# Mutational analysis of a minibinder against ComK

The target was the competence protein ComK from Gracilibacillus.

Target sequence: MTKMQKNKPYRITANTLAILPKFDIEYASTIIEMSDQLVRKEKPIDIIKENCLHYGASYEGRRASIIYHLDFQQKTPIPISPEQEIYSFPSKSPAAEDCSWLFVHGITEIKEERGLTAVYLVNGEKLVTGISVHILREQWRRAGVCQLMLRLDSF

Starting binder sequence: NRRERRLRIVGRFFDAVVRIKLRRRRRVNRLERRGGSEEAFAEARRRFRRALSEARERFDRQMAAVERQ

Backbone model:
Amino acid sequence: MTKMQKNKPYRITANTLAILPKFDIEYASTIIEMSDQLVRKEKPIDIIKENCLHYGASYEGRRASIIYHLDFQQKTPIPISPEQEIYSFPSKSPAAEDCSWLFVHGITEIKEERGLTAVYLVNGEKLVTGISVHILREQWRRAGVCQLMLRLDSF
Amino acid sequence: NRRERRLRIVGRFFDAVVRIKLRRRRRVNRLERRGGSEEAFAEARRRFRRALSEARERFDRQMAAVERQ
């Protein structure tokens, strides 16, 4: 009986809507896709970093570039793949255990419901968080501006 | 400065596109619940396209005004 296989890294695509921390013995992430939901052993930030390298530059280099051009210092949005229009932003400090990574293309609406914040995804799913609606809307907007500025080649 | 003005204009355009997409989604959802006609769905699509075109024209004018400064 074969016991060990290397798993292929999770590949972020246009179908990826959110990468959430999972507090579990075996798995560290829940990934929400357009038509599916997966679990992975890698932490959300490690999925982001690996995909940055896959698409051609380190996470740190992408972060530094966005800070240099747009001055988005805190919770900096990350262009995972500008060619595929894949831009992500952290819900809070990337160092936090409970930081989620959301995608510009994945969100339809962010609004307050029952004293919490609801993030509506394009596949109809809803995420609920205690992070203020103002903070998450601002992060979404900054990532969207990043995407538009790169598309317009207007740095 | 000029960069700050450009970023504000781009941000307003992003916000407008988000609102237009959400408005269309809500209209389409209502039509699906009620069994709307093909004409009603076509009208929703035309309103969406028109709203996007108007938002883009406003964005283009605002960006052109900044470039002239």

All structures and binding outcomes described here came from computation, and none was measured experimentally.

## Leu7→Val/Phe14→Met

In the binder's first helix, Leu7 lay against target Met149, while Phe14 nestled among target Val104, Trp140, Arg141, Gly144 and Leu148. With both replaced, predicted affinity fell sharply, and the starting binder remained the current lead. No reliable binding mode emerged. Flexible methionine may have filled this largely nonpolar site less well than a flat ring, although the shorter Val7 could also have contributed.

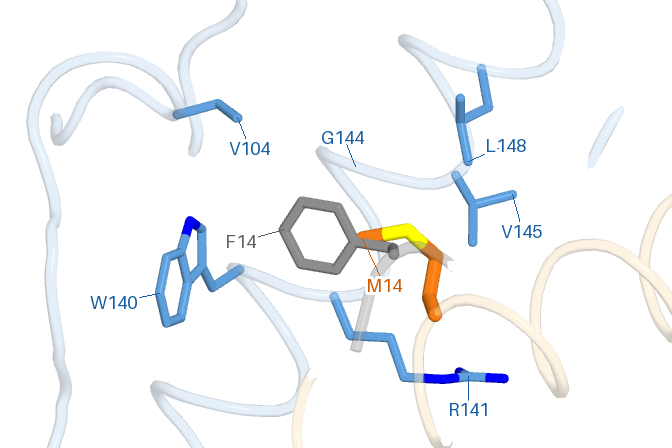
Phe14→Met near target Val104, Trp140 and Leu148, with the old side chain in gray, the new one in orange and target residues in blue. These views use one predicted model apiece and draw its polar contacts as dashes; the text counts only contacts that most of the models share.

## Leu7→Phe/Asp15→Glu

This design enlarged the residue facing target Met149 and lengthened Asp15, which rested against target Arg141. Predicted affinity was essentially unchanged, and neither mutation was kept. Phe7 reached target Leu70 as well as Met149, and Glu15 stayed on Arg141. Preserving nonpolar character at one site and negative charge at the other probably made the pair tolerable.

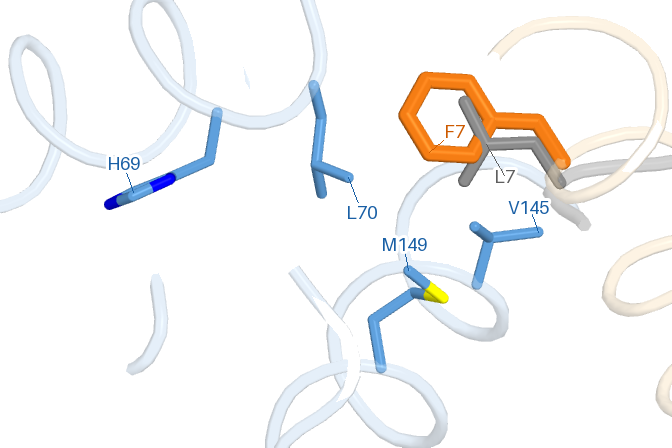
Leu7→Phe beside target Leu70 and Met149.

## Phe13→Tyr/Val18→Leu

Binder Phe13 only grazed target Leu148, and Val18 sat on target Trp140. The modelled interaction became much weaker. Tyr13 settled onto Leu148 and Leu18 still met Trp140, but binder Leu7 lost target Met149. The larger side chains may have displaced the helix.

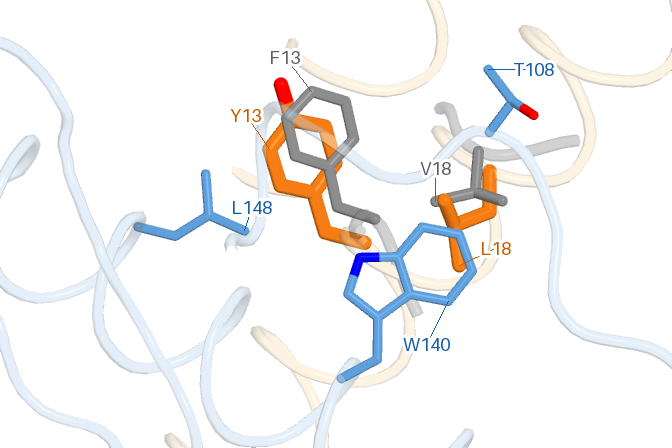
Val18→Leu and Phe13→Tyr with target Trp140 and Leu148.

## Arg3→His/Phe14→Tyr

Binder Arg3 hydrogen-bonded to the backbone of target His69, and Phe14 occupied the site beside target Trp140. The design scored far below the current lead and could not be placed with confidence. Histidine may have been too short for the hydrogen bond, or the tyrosine hydroxyl may have lacked room and a polar partner.

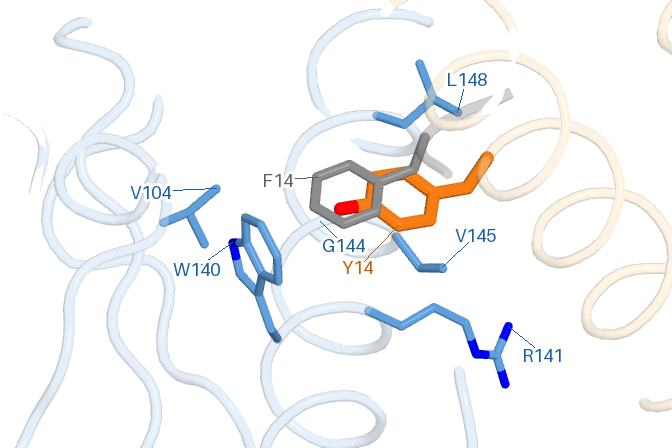
Phe14→Tyr among target Val104, Trp140, Gly144 and Leu148.

## Arg3→Lys/Phe59→Gly

Arg3, the binder's link to target His69, was mutated along with Phe59, which contacted target Leu152 from the second helix. Computed binding stayed about level, and the current lead was retained. Lys3, also a long hydrogen-bond donor, kept the His69 bond and added contact with target Leu70, whereas Gly59 made no lasting contact. Either Phe59 contributed little or the lysine offset its loss.

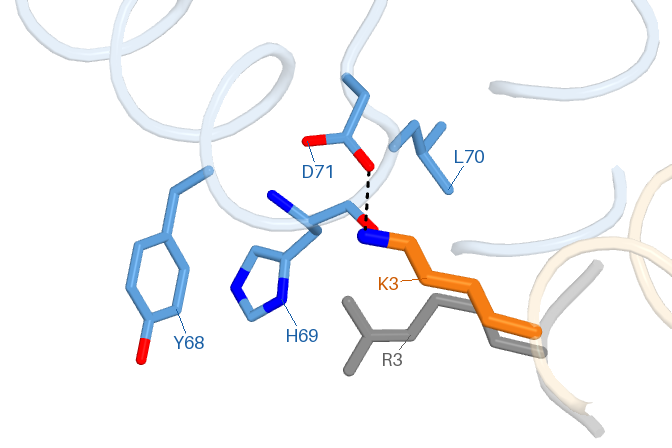
Arg3→Lys beside target His69 and Leu70.

## Leu22→Tyr/Arg26→Lys

Both binder residues faced target Glu109: Leu22 leaned on it, and Arg26 formed a salt bridge with it despite the like charge of nearby target Lys111. These mutations were computed to be strongly unfavorable. Tyr22 still touched Glu109, but Lys26 had no stable partner. Positive charge alone may have been insufficient without arginine's reach and broad hydrogen-bonding head, though tyrosine's bulk could also have interfered.

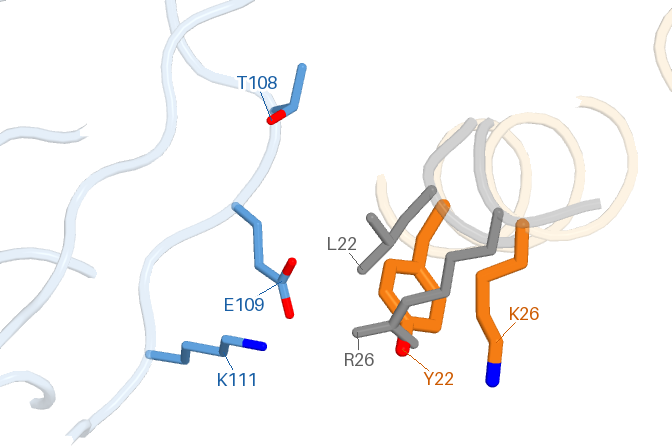
Leu22→Tyr and Arg26→Lys near target Thr108, Glu109 and Lys111.

## Phe14→Ala/Arg26→Phe

Here the binder gave up both its ring beside target Trp140 and its charge opposite target Glu109. Predicted affinity decreased steeply. The binder's position became uncertain, plausibly because alanine left the nonpolar site mostly empty and phenylalanine could not form a salt bridge.

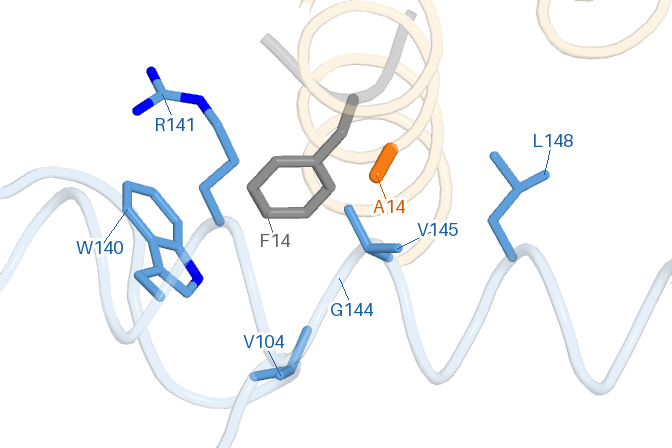
Phe14→Ala facing target Val104, Trp140 and Leu148.

## Phe14→Ser/Phe59→Gln

Polar residues replaced the binder phenylalanines that contacted target Trp140 and Leu152, respectively. The result scored far below the current lead, with no dependable arrangement of the complex. Because an earlier design had tolerated losing Phe59, the small, polar Ser14 was the likelier cause.

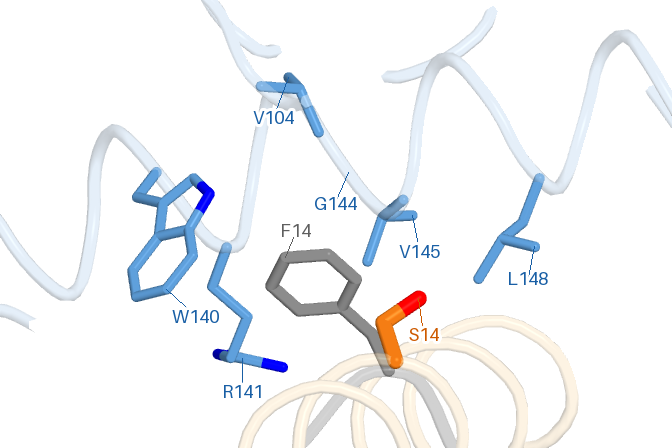
Phe14→Ser, overlaid on the earlier design's pose, near target Val104, Trp140 and Leu148.

## Phe13→Asp/Arg26→Lys

Binder Phe13, at the edge of target Leu148, was mutated together with Arg26, the partner of target Glu109. Modelled binding weakened greatly, and no convincing pose was found. Aspartate probably suited the leucine surface poorly, and lysine had already failed to hold the salt bridge in another design.

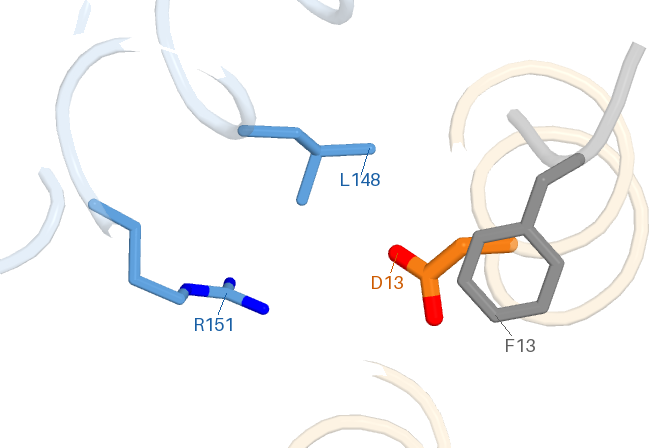
Phe13→Asp near target Leu148 and Arg151.

## Leu7→Tyr/Phe14→Asp

This pair altered the binder's contacts with target Met149 and with the site between target Val104 and Leu148. It was computed to be highly unfavorable, leaving the binding mode unresolved. Position 7 had accepted an aromatic ring before, so the cost of burying a charge at position 14 was the more plausible explanation.

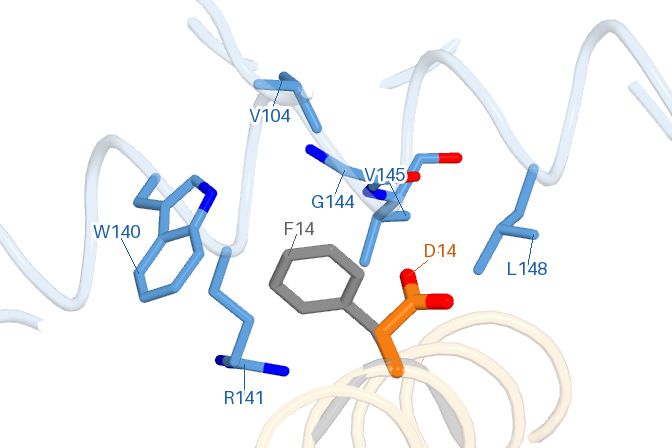
Phe14→Asp, superimposed on the earlier design's pose, among target Val104, Trp140 and Leu148.

## Gly11→Gln/Arg26→Phe

Binder Gly11 made only glancing contact with target Arg141 and Val145, while Arg26 paired with target Glu109. A large decrease in predicted affinity followed. Gln11 lay against Arg141, but Phe26 held no consistent contact. The missing salt bridge, crowding where glycine had allowed a close approach, or both could have been responsible.

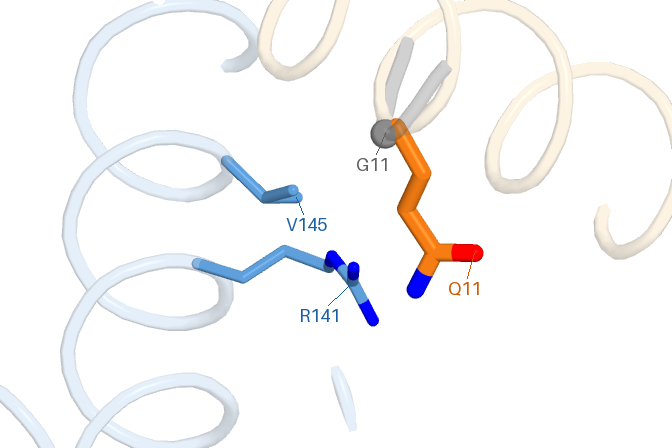
Gly11→Gln beside target Arg141 and Val145.

## Val18→Leu/Phe59→Leu

Leucine replaced binder Val18, on target Trp140, and Phe59, on target Leu152. The modelled interaction got weaker. Leu18 remained on Trp140, Leu59 scarcely reached Leu152, and binder Arg26 lost its salt bridge to target Glu109. Both Leu18 designs thus lost a contact elsewhere, suggesting that extra length here disturbed the seating of the helix.

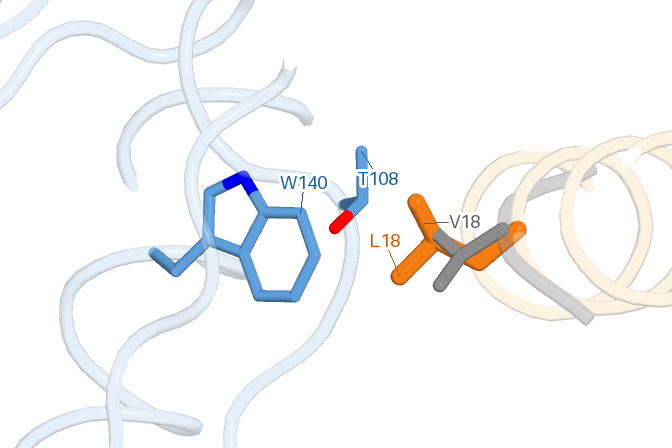
Val18→Leu with target Thr108 and Trp140.

## Val10→Met/Phe14→Tyr

Binder Val10 fitted against target Val145, Leu148 and Met149, one helical turn from the Phe14 site. This design scored far below the current lead and gave no trustworthy pose. The recurrence with Tyr14 pointed to a poorly accommodated hydroxyl, although the longer Met10 might also have crowded the target helix.

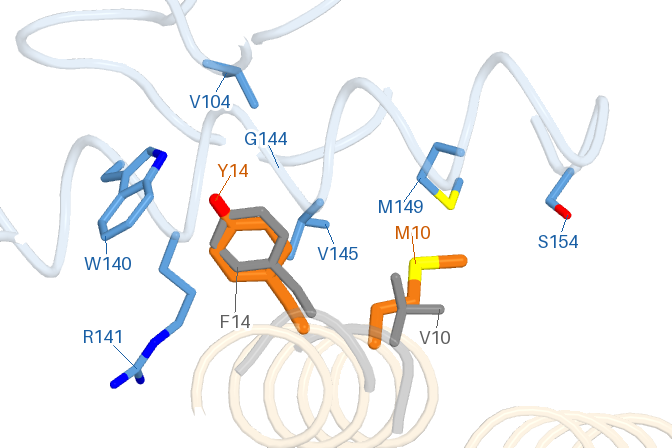
Phe14→Tyr and Val10→Met near target Trp140, Val145 and Met149.

## Phe13→Trp/Arg25→Tyr

Binder Phe13 skimmed target Leu148, and Arg25 rested on target Thr108. Predicted affinity increased, and this design became the current lead. Trp13 covered both Leu148 and target Leu152, while Tyr25 kept the Thr108 contact. The broader indole probably buried more nonpolar surface, and tyrosine may have suited the uncharged Thr108 region, but their contributions were not separated.

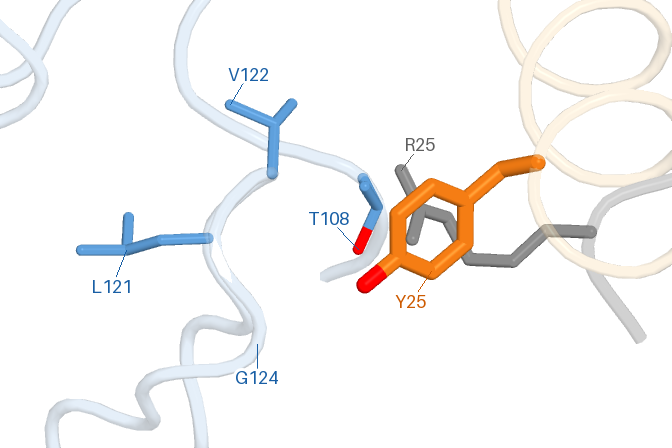
Arg25→Tyr near target Thr108, Leu121 and Val122.

## Val10→Leu/Tyr25→Arg

In the new lead, Val10 contacted target Val145, Leu148 and Met149, and Tyr25 contacted target Thr108. Enlarging the first and reverting the second weakened the modelled interaction, so both were discarded. Leu10 and Arg25 kept those partners, but binder Arg6 lost a hydrogen bond to the backbone of target Ser154, and Phe14 lost target Leu148. Leucine may have wedged the helices apart, though removing Tyr25 could also have mattered.

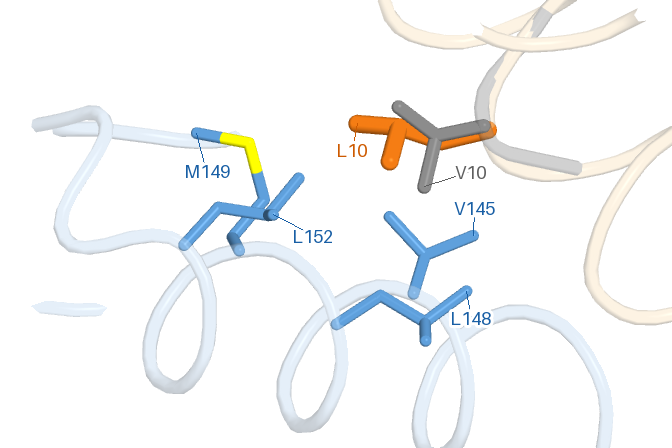
Val10→Leu against target Val145, Leu148 and Met149.

## Arg8→Glu/Arg45→Asp

Binder Arg8 only brushed target Arg141, and Arg45, in the second helix, had no persistent target contact. The double charge reversal was computed to be favorable and was carried into the current lead. The new residues stayed just as peripheral, but the backbone of binder Gly11 gained a hydrogen bond to Arg141. Direct contacts at the mutated sites did not explain the gain; reduced repulsion between the arginine-rich binder and Arg141 was one possibility.

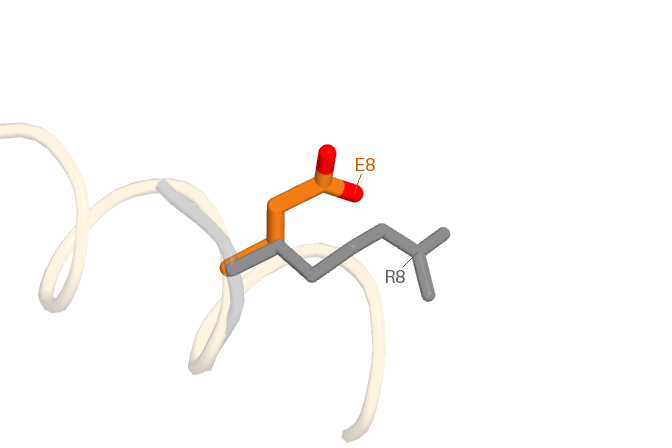
Arg8→Glu, with no target residue close enough to be drawn.

## Phe14→Gln/Leu22→Lys

Binder Phe14 still filled the site beside target Trp140, and Leu22 now touched target Thr108 as well as Glu109. Predicted affinity dropped far below that of the current lead, and no well-defined complex was obtained. Polar glutamine was probably a poor substitute for the ring, and any attraction between Lys22 and Glu109 did not compensate.

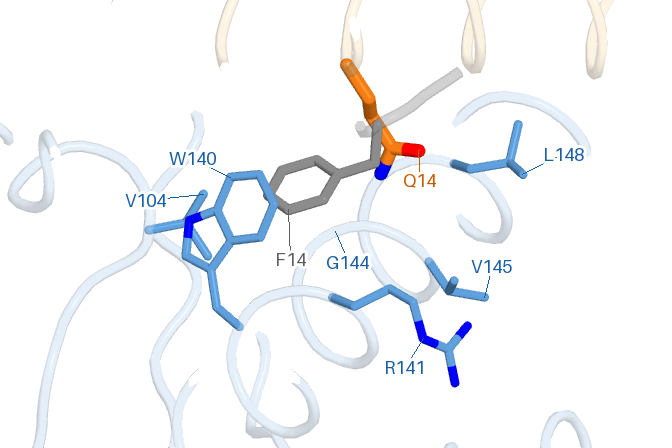
Phe14→Gln among target Val104, Trp140, Arg141 and Leu148.

## Final design and interface requirements

The best design carried Arg8→Glu/Phe13→Trp/Arg25→Tyr/Arg45→Asp. It scored above the starting binder, and its interface was predicted with confidence.

Final binder sequence: NRRERRLEIVGRWFDAVVRIKLRRYRRVNRLERRGGSEEAFAEADRRFRRALSEARERFDRQMAAVERQ

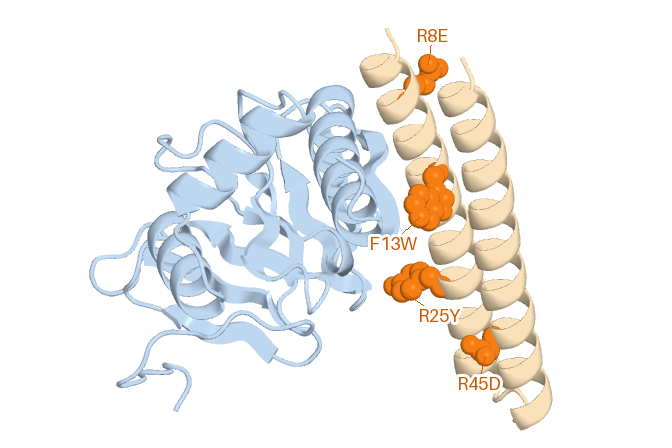
The final complex, with the target in pale blue, the binder in pale orange and side chains differing from the start as orange spheres.

The predictions favored a nonpolar face on the binder's first helix, centered on phenylalanine at position 14 among target Val104, Trp140, Arg141, Gly144 and Leu148. Every design that replaced it fared much worse in the models, although each carried a second mutation. Compact valines were preferred at position 10, against target Val145, Leu148 and Met149, and at position 18, against target Trp140. The favored aromatic pair put Trp13 over target Leu148 and Leu152, and Tyr25 on target Thr108 and Val122, near binder Leu22.

Polar contacts in the final model joined binder Arg26 to target Glu109, binder Asp15 and the Gly11 backbone to target Arg141, and binder Arg3 and Arg6 to the backbones of target His69 and Ser154. Acidic residues at positions 8 and 45 were favored together, while positions 3, 7, 15 and 59 tolerated some substitutions. The predictions argued against replacing Phe14 or Arg26, enlarging positions 10, 11 or 18, and placing aspartate at position 13.